Target, a bacterial PIN domain-containing protein: MRDVRELFVDTNVLIYATNELSVWYPSATKSLQTARQLGIDLILSPQILREYLAAATRLSISGSGLSVPKILENFHTFQAEFRLVEDNRLVLKTLGDLLEKISVSGKQIHDANLVATMLTHGIRHLLTHNTGDFTRFSAFITVLPLEVIENEP

Starting design, a 94-residue minibinder: SLGPKKLKNLILKHVKKDKKFKKIYDHYSAKLKKLKKKKKKLEVFNVFKVEFLEELEKKKSKDYDKVEKLLDKFNEDNVDDFVEILKKIGKELQ

This is the structural model for those sequences.
Amino acid sequence: MRDVRELFVDTNVLIYATNELSVWYPSATKSLQTARQLGIDLILSPQILREYLAAATRLSISGSGLSVPKILENFHTFQAEFRLVEDNRLVLKTLGDLLEKISVSGKQIHDANLVATMLTHGIRHLLTHNTGDFTRFSAFITVLPLEVIENEP
Amino acid sequence: SLGPKKLKNLILKHVKKDKKFKKIYDHYSAKLKKLKKKKKKLEVFNVFKVEFLEELEKKKSKDYDKVEKLLDKFNEDNVDDFVEILKKIGKELQ
Repeated sequence: MRDVRELFVDTNVLIYATNELSVWYPSATKSLQTARQLGIDLILSPQILREYLAAATRLSISGSGLSVPKILENFHTFQAEFRLVEDNRLVLKTLGDLLEKISVSGKQIHDANLVATMLTHGIRHLLTHNTGDFTRFSAFITVLPLEVIENEP
Repeated sequence: SLGPKKLKNLILKHVKKDKKFKKIYDHYSAKLKKLKKKKKKLEVFNVFKVEFLEELEKKKSKDYDKVEKLLDKFNEDNVDDFVEILKKIGKELQ
């Protein structure tokens, strides 16, 4: 953790950090707070923000989430509080190179694009609750569960 | 019907063998036991349902569809039956 300067934040962390009823809310909020206290830059991309909107509005419709106005407020807050990196042609090239090395299909392409975004911008650490989804990318990035960061001194 | 007993046994099975399921159970059983209003209980139940099903999906559990169908039967009128299921699970974990 002492060498981590930049931390890419996965969508599920944002979902949990904004839902006080969630069992993962304390861990998600503390992980983000601890990372900031350590001076770590928290990083998002347009893909993560779109995924947040999709997941949060789906939860809203099902009666288990926030109102749409609150979701939009959070969406704007994330843009103000996190550094956004670009999803550009260099990311697409990196994605193509990555897919030559790792077998992925269907919805897994979105995880590959997340990793391609990280690699393009030199970001090597990912904060996620779903560490198993990124096992196939372990040669390229370090995947950190909520428990690791929230428990840093 | 056998539905409530089947749901209890499915939840208990996963709670006994996995720390994430145990944390989900502990959190929501504690919250639901303290609530009095059915509308508030249903709100909390819906978060439990989403997060329990998410964990089943991530573990690629064959129980996903069955648990989803059983959880989908709860509404504001019968949410106390779900709270009772969680209490029975708690007794079996002791």

The site centres on a stretch of the target from Tyr16 to Trp24. Binder helix 2 lies against its Leu21, Ser22, Val23 and Trp24, while helix 3 crosses the same stretch and also reaches target Leu59, Ser64, Asn130 and Asp133. All structures and binding changes here are computational predictions, not observations. Each mutant is built on, and compared with, the best design so far, called the incumbent.

## Mutant 1: positions 3 and 79

With p.Gly3Phe in helix 1 and p.Val79Ile in helix 5, predicted binding is essentially unchanged. Neither position makes a lasting contact with the target before or after, so the added hydrophobic bulk probably has nothing to grip. The starting design remains the incumbent.

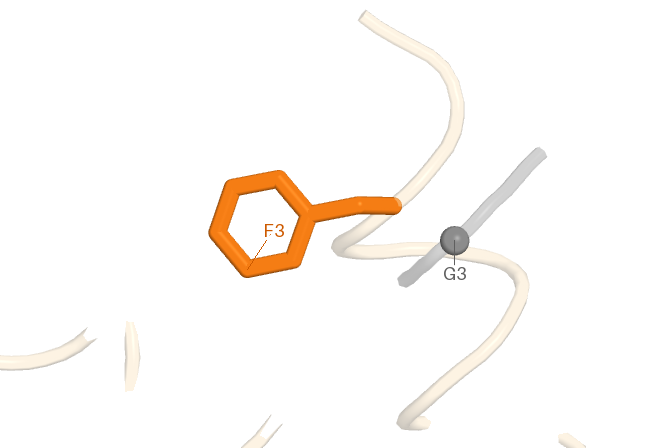
Close-up of p.Gly3Phe, with no target residue near enough to draw; close-ups show the old side chain in gray, the new in orange and target residues in blue. Each close-up shows one of several predicted models, with close polar atoms joined by dashes; only those that persist from model to model count as bonds in the text.

## Mutant 2: positions 54, 55 and 58

Combining p.Glu54Met, p.Glu55Asp and p.Lys58Glu in helix 3 gives a much poorer predicted binder. In the incumbent, Glu54 hydrogen-bonds to target Tyr16, Lys58 rests on target Asn130 and forms a salt bridge with target Asp133, and Glu55 has no stable partner. The mutant cannot be placed reliably on the target. Losing a hydrogen bond and turning a charge attraction into repulsion are plausible, though untested, causes.

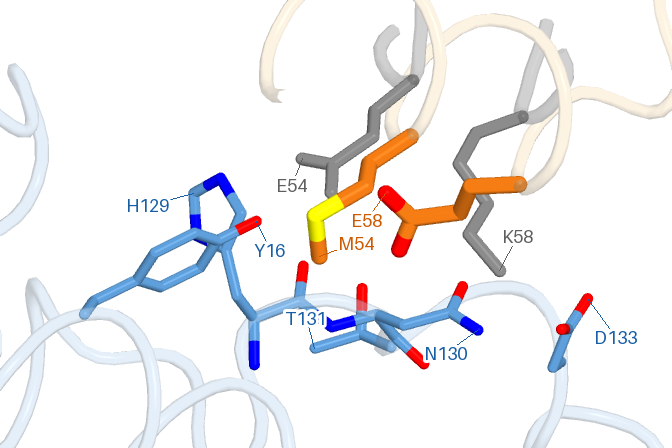
Close-up of p.Lys58Glu and p.Glu54Met with target Tyr16, His129, Asn130 and Asp133.

## Mutant 3: positions 24, 51 and 58

Together, p.Ile24Met, p.Glu51Tyr and p.Lys58Glu are predicted to destabilize the complex greatly. In helix 2, Met24 keeps isoleucine's contact with target Trp24. In helix 3, Tyr51 leans on target Tyr16 and Ser22 but lacks the glutamate's hydrogen bonds to target Ser22 and the Val23 backbone. Glu58 loses the salt bridge to target Asp133.

Binder His27 also lets go of target Leu21 and Ser22, and Glu54 of target Tyr16. A new salt bridge from binder Glu57 to target Lys107 apparently cannot compensate.

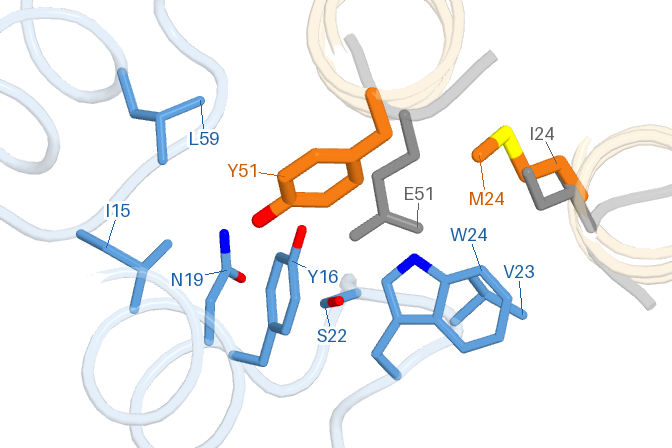
Close-up of p.Glu51Tyr and p.Ile24Met with target Tyr16, Ser22, Val23 and Trp24.

## Mutant 4: position 54

On its own, p.Glu54Asn is expected to hurt binding. The hydrogen bond to target Tyr16 disappears, and the shorter, neutral asparagine finds no lasting replacement. In this setting, the position seems to benefit from having a polar partner within reach.

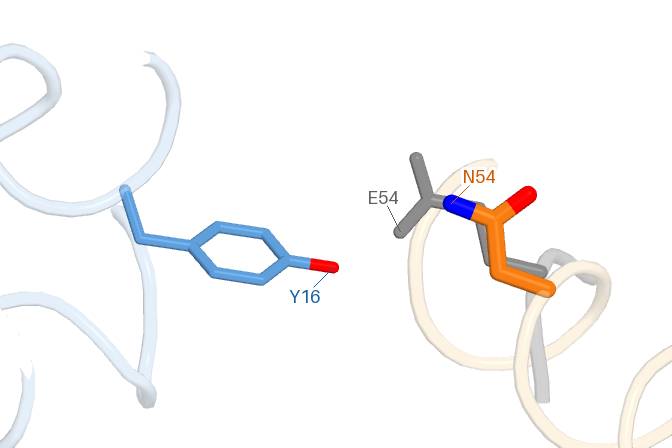
Close-up of p.Glu54Asn with target Tyr16.

## Mutant 5: positions 24, 46 and 54

Predicted binding is far weaker with p.Ile24Phe, p.Asn46Gln and p.Glu54Asp. Phe24 adds target Val23 to its contact with target Trp24, and Gln46 in helix 3 sits against target Ser64 as asparagine does. Asp54 keeps the negative charge but no longer bonds to target Tyr16, and binder Tyr28 loses its hydrogen bond to the target's Leu21 backbone. These polar losses may outweigh the extra packing.

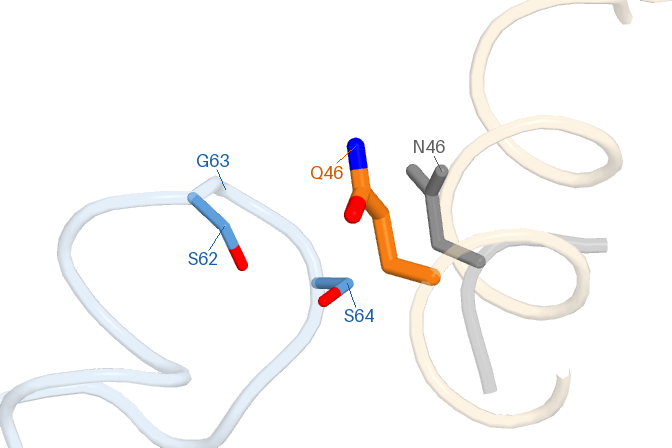
Close-up of p.Asn46Gln with target Ser62, Gly63 and Ser64.

## Mutant 6: positions 23 and 51

The pair p.Lys23Arg and p.Glu51Asp is expected to make a much weaker binder. In helix 2, Arg23 stays on target Trp24 but leaves target Val23. Asp51 still hydrogen-bonds to target Ser22, but no longer packs against it or bonds to the target's Val23 backbone, although binder Val47 now meets that serine. Both mutations preserve charge, which suggests that length and shape matter too.

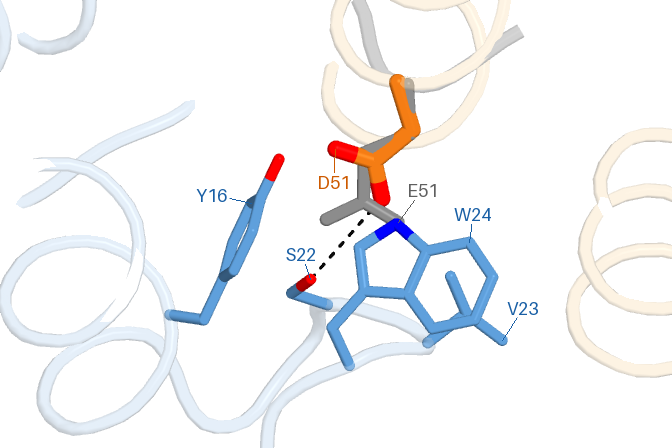
Close-up of p.Glu51Asp with target Tyr16, Ser22, Val23 and Trp24.

## Mutant 7: position 43

The single mutation p.Glu43Lys in helix 3 is predicted to stabilize the complex. Old and new side chains both lie against target Leu21, so this contact does not explain the gain. A positive charge might be more welcome near target Glu20, but no salt bridge appears. This mutant becomes the incumbent.

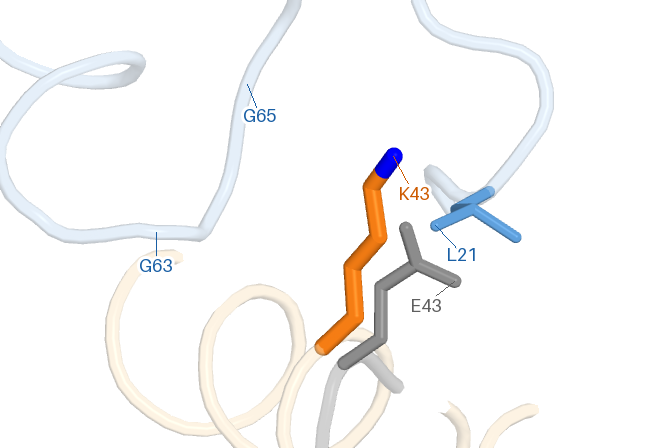
Close-up of p.Glu43Lys with target Leu21, Gly63 and Gly65.

## Mutant 8: positions 28, 51 and 54

Introducing p.Tyr28Arg, p.Glu51Asp and p.Glu54Asp is expected to hurt binding severely. In the incumbent, Tyr28 of helix 2 rests on target Val23 and hydrogen-bonds to the target backbone at Leu21 and Val23, while the glutamates bond to target Ser22, Val23 and Tyr16. No trustworthy binding arrangement emerges for the mutant. Swapping an aromatic ring for a charged group while shortening both acids probably disturbs too much of the interface.

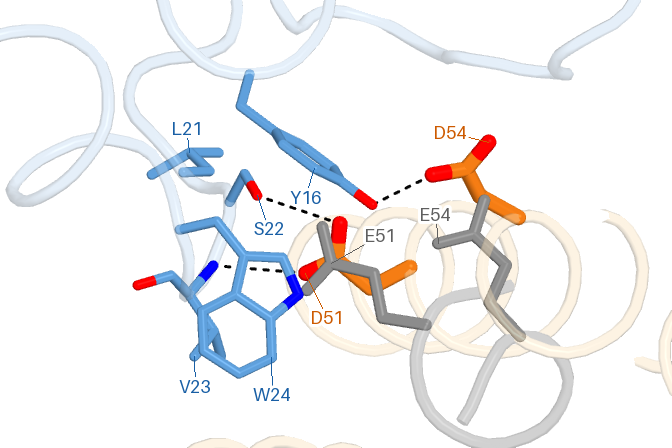
Close-up of p.Glu51Asp and p.Glu54Asp with target Tyr16, Ser22, Val23 and Trp24.

## Mutant 9: positions 20 and 46

With p.Lys20Asn and p.Asn46Leu, predicted binding is stronger. The partners stay the same: position 20 in helix 2 touches target Trp24, and position 46 touches target Gly63 and Ser64. Leucine suits a helix better than asparagine and is easier to bury, which could help, but either mutation may be responsible.

Both are carried forward. In this new incumbent, Lys43 hydrogen-bonds to the backbone of target Gly65, and Lys58 to that of target His129.

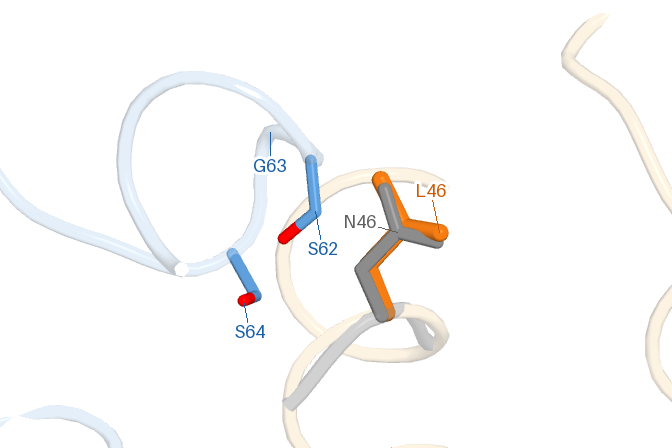
Close-up of p.Asn46Leu with target Ser62, Gly63 and Ser64.

## Mutant 10: position 51

By itself, p.Glu51Phe yields a far poorer predicted binder. The ring sits against target Tyr16 and Ser22 but cannot reproduce glutamate's hydrogen bonds to target Ser22 and the Val23 backbone. Binder His27 also loses target Leu21 and Ser22, and Lys43 slips off target Leu21. The resemblance to Tyr51 in mutant 3 suggests that a bulky ring here both removes a polar anchor and unsettles its neighbours.

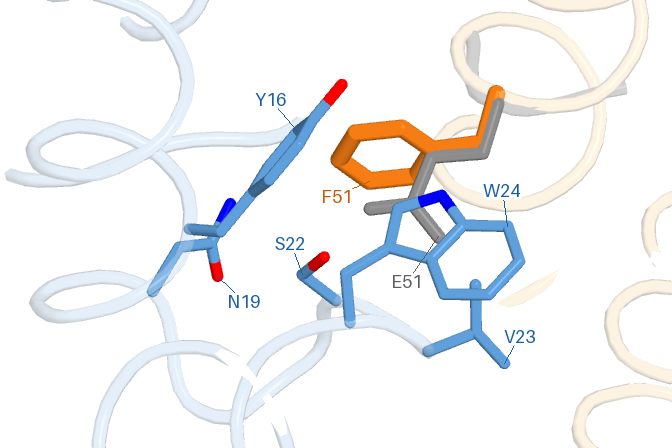
Close-up of p.Glu51Phe with target Tyr16, Asn19, Ser22, Val23 and Trp24.

## Mutant 11: positions 28, 46 and 51

The combination of p.Tyr28Ile, p.Leu46Trp and p.Glu51Met is predicted to destabilize the complex sharply. Its position on the target is too uncertain to assign new contacts. Isoleucine and methionine lack the groups with which Tyr28 and Glu51 bond to the target's Leu21–Val23 loop, and tryptophan may be too large beside target Gly63 and Ser64.

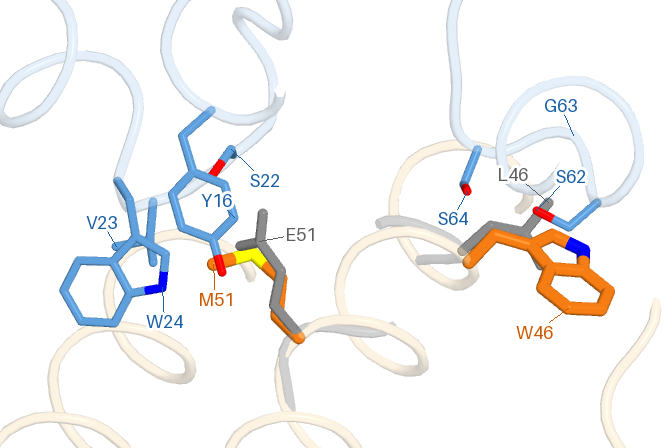
Close-up of p.Glu51Met and p.Leu46Trp with target Ser22, Val23, Gly63 and Ser64.

## Mutant 12: positions 31, 43 and 51

A much weaker binder is expected from p.Lys31Pro, p.Lys43Ile and p.Glu51Asp. Pro31 gives up a faint contact with target Leu21 and may distort helix 2. Ile43 only grazes target Leu21 and Gly63, without lysine's bond to the target's Gly65 backbone.

Here Asp51 keeps the hydrogen bonds to target Ser22 and Val23, though its packing shifts from the serine to the valine. Binder Tyr28 and Val47 gain contact with target Ser22, and Glu55 bonds to target His129. The trouble may therefore lie at position 31 or 43.

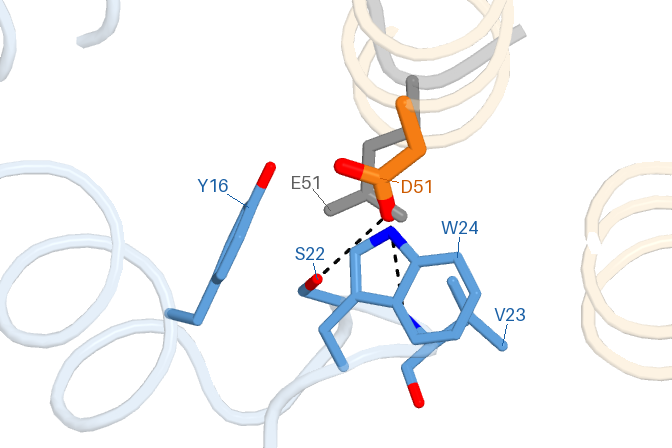
Close-up of p.Glu51Asp with target Tyr16, Ser22, Val23 and Trp24.

## Mutant 13: positions 22 and 58

Making p.Lys22Arg and p.Lys58Gln leaves predicted binding about level. Position 22 in helix 2 stays clear of the target with either residue. Gln58 trades the bond to the target's His129 backbone for packing against target Asn130, so a positive charge seems dispensable here. Mutant 9 remains the incumbent.

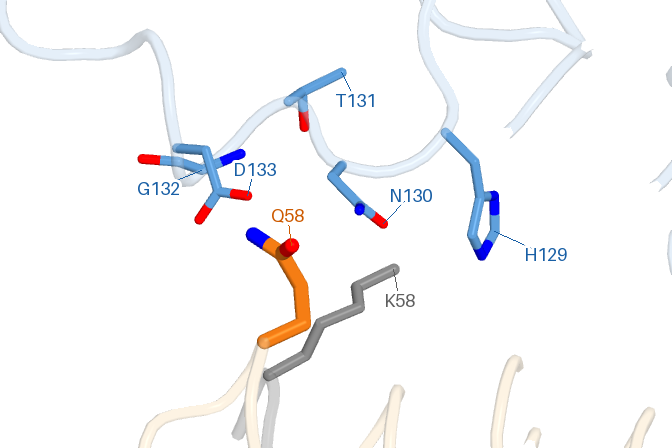
Close-up of p.Lys58Gln with target His129, Asn130, Gly132 and Asp133.

## Mutant 14: position 58

The mutation p.Lys58His is expected neither to help nor to hurt appreciably. Histidine drops the bond to the target's His129 backbone, but touches and hydrogen-bonds to target Asn130. One polar contact seems to substitute for another, and the incumbent stands.

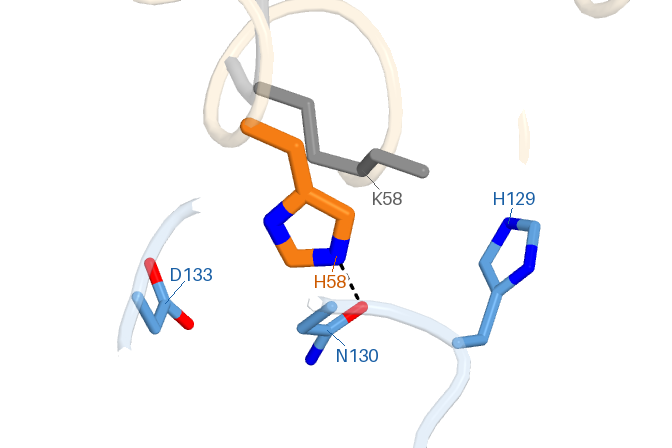
Close-up of p.Lys58His with target His129, Asn130 and Asp133.

## Mutant 15: positions 43 and 55

Predicted binding becomes much weaker with p.Lys43Asn and p.Glu55Asp. Asn43 merely brushes target Gly63 and Ser64, losing both the packing on target Leu21 and the bond to the target's Gly65 backbone. Asp55 loses glutamate's light touch on target Trp24 and His129. As in mutant 12, shortening residue 43 is a likely cost, although it is not tested alone.

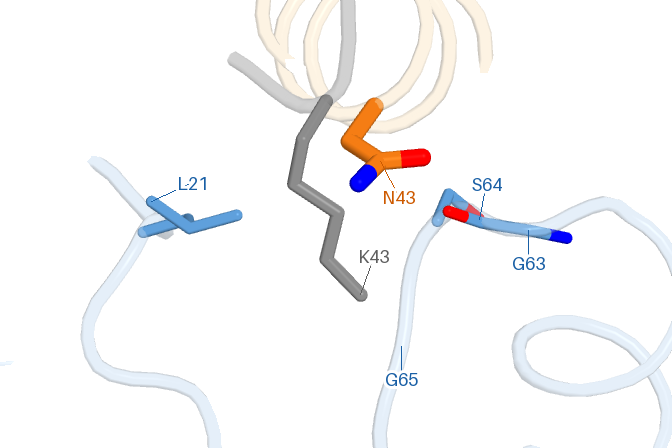
Close-up of p.Lys43Asn with target Leu21, Gly63, Ser64 and Gly65.

## Mutant 16: positions 28, 54 and 58

Together, p.Tyr28Phe, p.Glu54Asn and p.Lys58Gln give a better predicted binder. Phe28 keeps its ring on target Val23 while giving up tyrosine's hydrogen bonds to the target backbone. Asn54 bonds to target Asn130 instead of Tyr16. Gln58 leaves the target's His129 backbone, lies against target Asn130, and hydrogen-bonds to target Asp133 and the Gly132 backbone. Binder Glu55 gains a bond to target His129.

Asn54 is expected to hurt in mutant 4, and Gln58 brings no predicted gain in mutant 13. Here they may cooperate in a new polar network, although Phe28 or the earlier mutations could also contribute. This mutant becomes the incumbent.

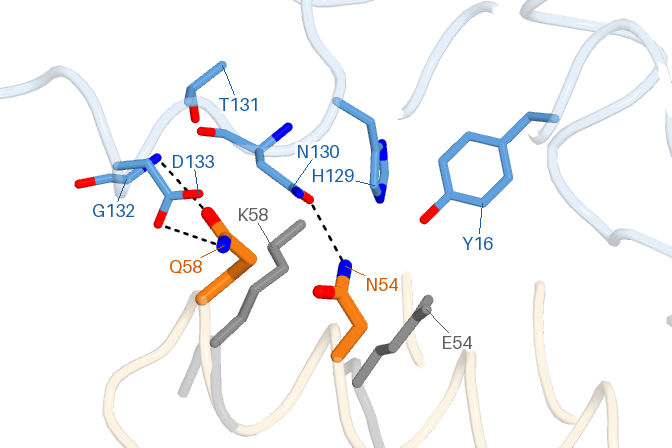
Close-up of p.Lys58Gln and p.Glu54Asn with target Tyr16, Asn130, Gly132 and Asp133.

## What the predictions favor

Mutant 16 is the best design overall, with far stronger predicted binding than the start and a confidently modelled interface. It carries p.Lys20Asn, p.Tyr28Phe, p.Glu43Lys, p.Asn46Leu, p.Glu54Asn and p.Lys58Gln.

Final sequence: SLGPKKLKNLILKHVKKDKNFKKIYDHFSAKLKKLKKKKKKLKVFLVFKVEFLNELEQKKSKDYDKVEKLLDKFNEDNVDDFVEILKKIGKELQ

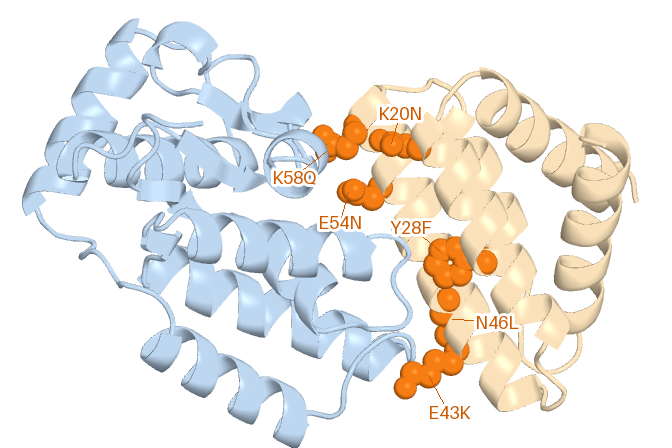
The whole final complex, with the target pale blue, the binder pale orange and side chains that differ from the start as orange spheres.

The predictions favor keeping glutamate at binder position 51, where it bonds to target Ser22 and the Val23 backbone. Every mutant that replaces it fares far worse, though only phenylalanine is tested alone. They also favor a long, positive lysine at 43, lying along target Leu21 and reaching the Gly65 backbone.

Around these, binder Asn20, Lys23 and Ile24 cover target Trp24, His27 holds the target's Leu21–Val23 loop, and an aromatic ring at 28 meets target Val23, with no apparent need for a hydroxyl. Medium-sized hydrophobic residues at 46, 47 and 50 cover target Leu21, Leu59, Gly63 and Ser64. Farther along helix 3, the predictions favor polar side chains working as a group: Asn54, Glu55 and Gln58 against the target's His129–Asp133 segment.

They argue against rings at 51 and against leaving 54 without a hydrogen-bonding partner. Less certainly, since these changes come only in combinations, they disfavor shorter side chains at 43, 51 or 55, proline at 31, and a negative charge at 58 near target Asp133.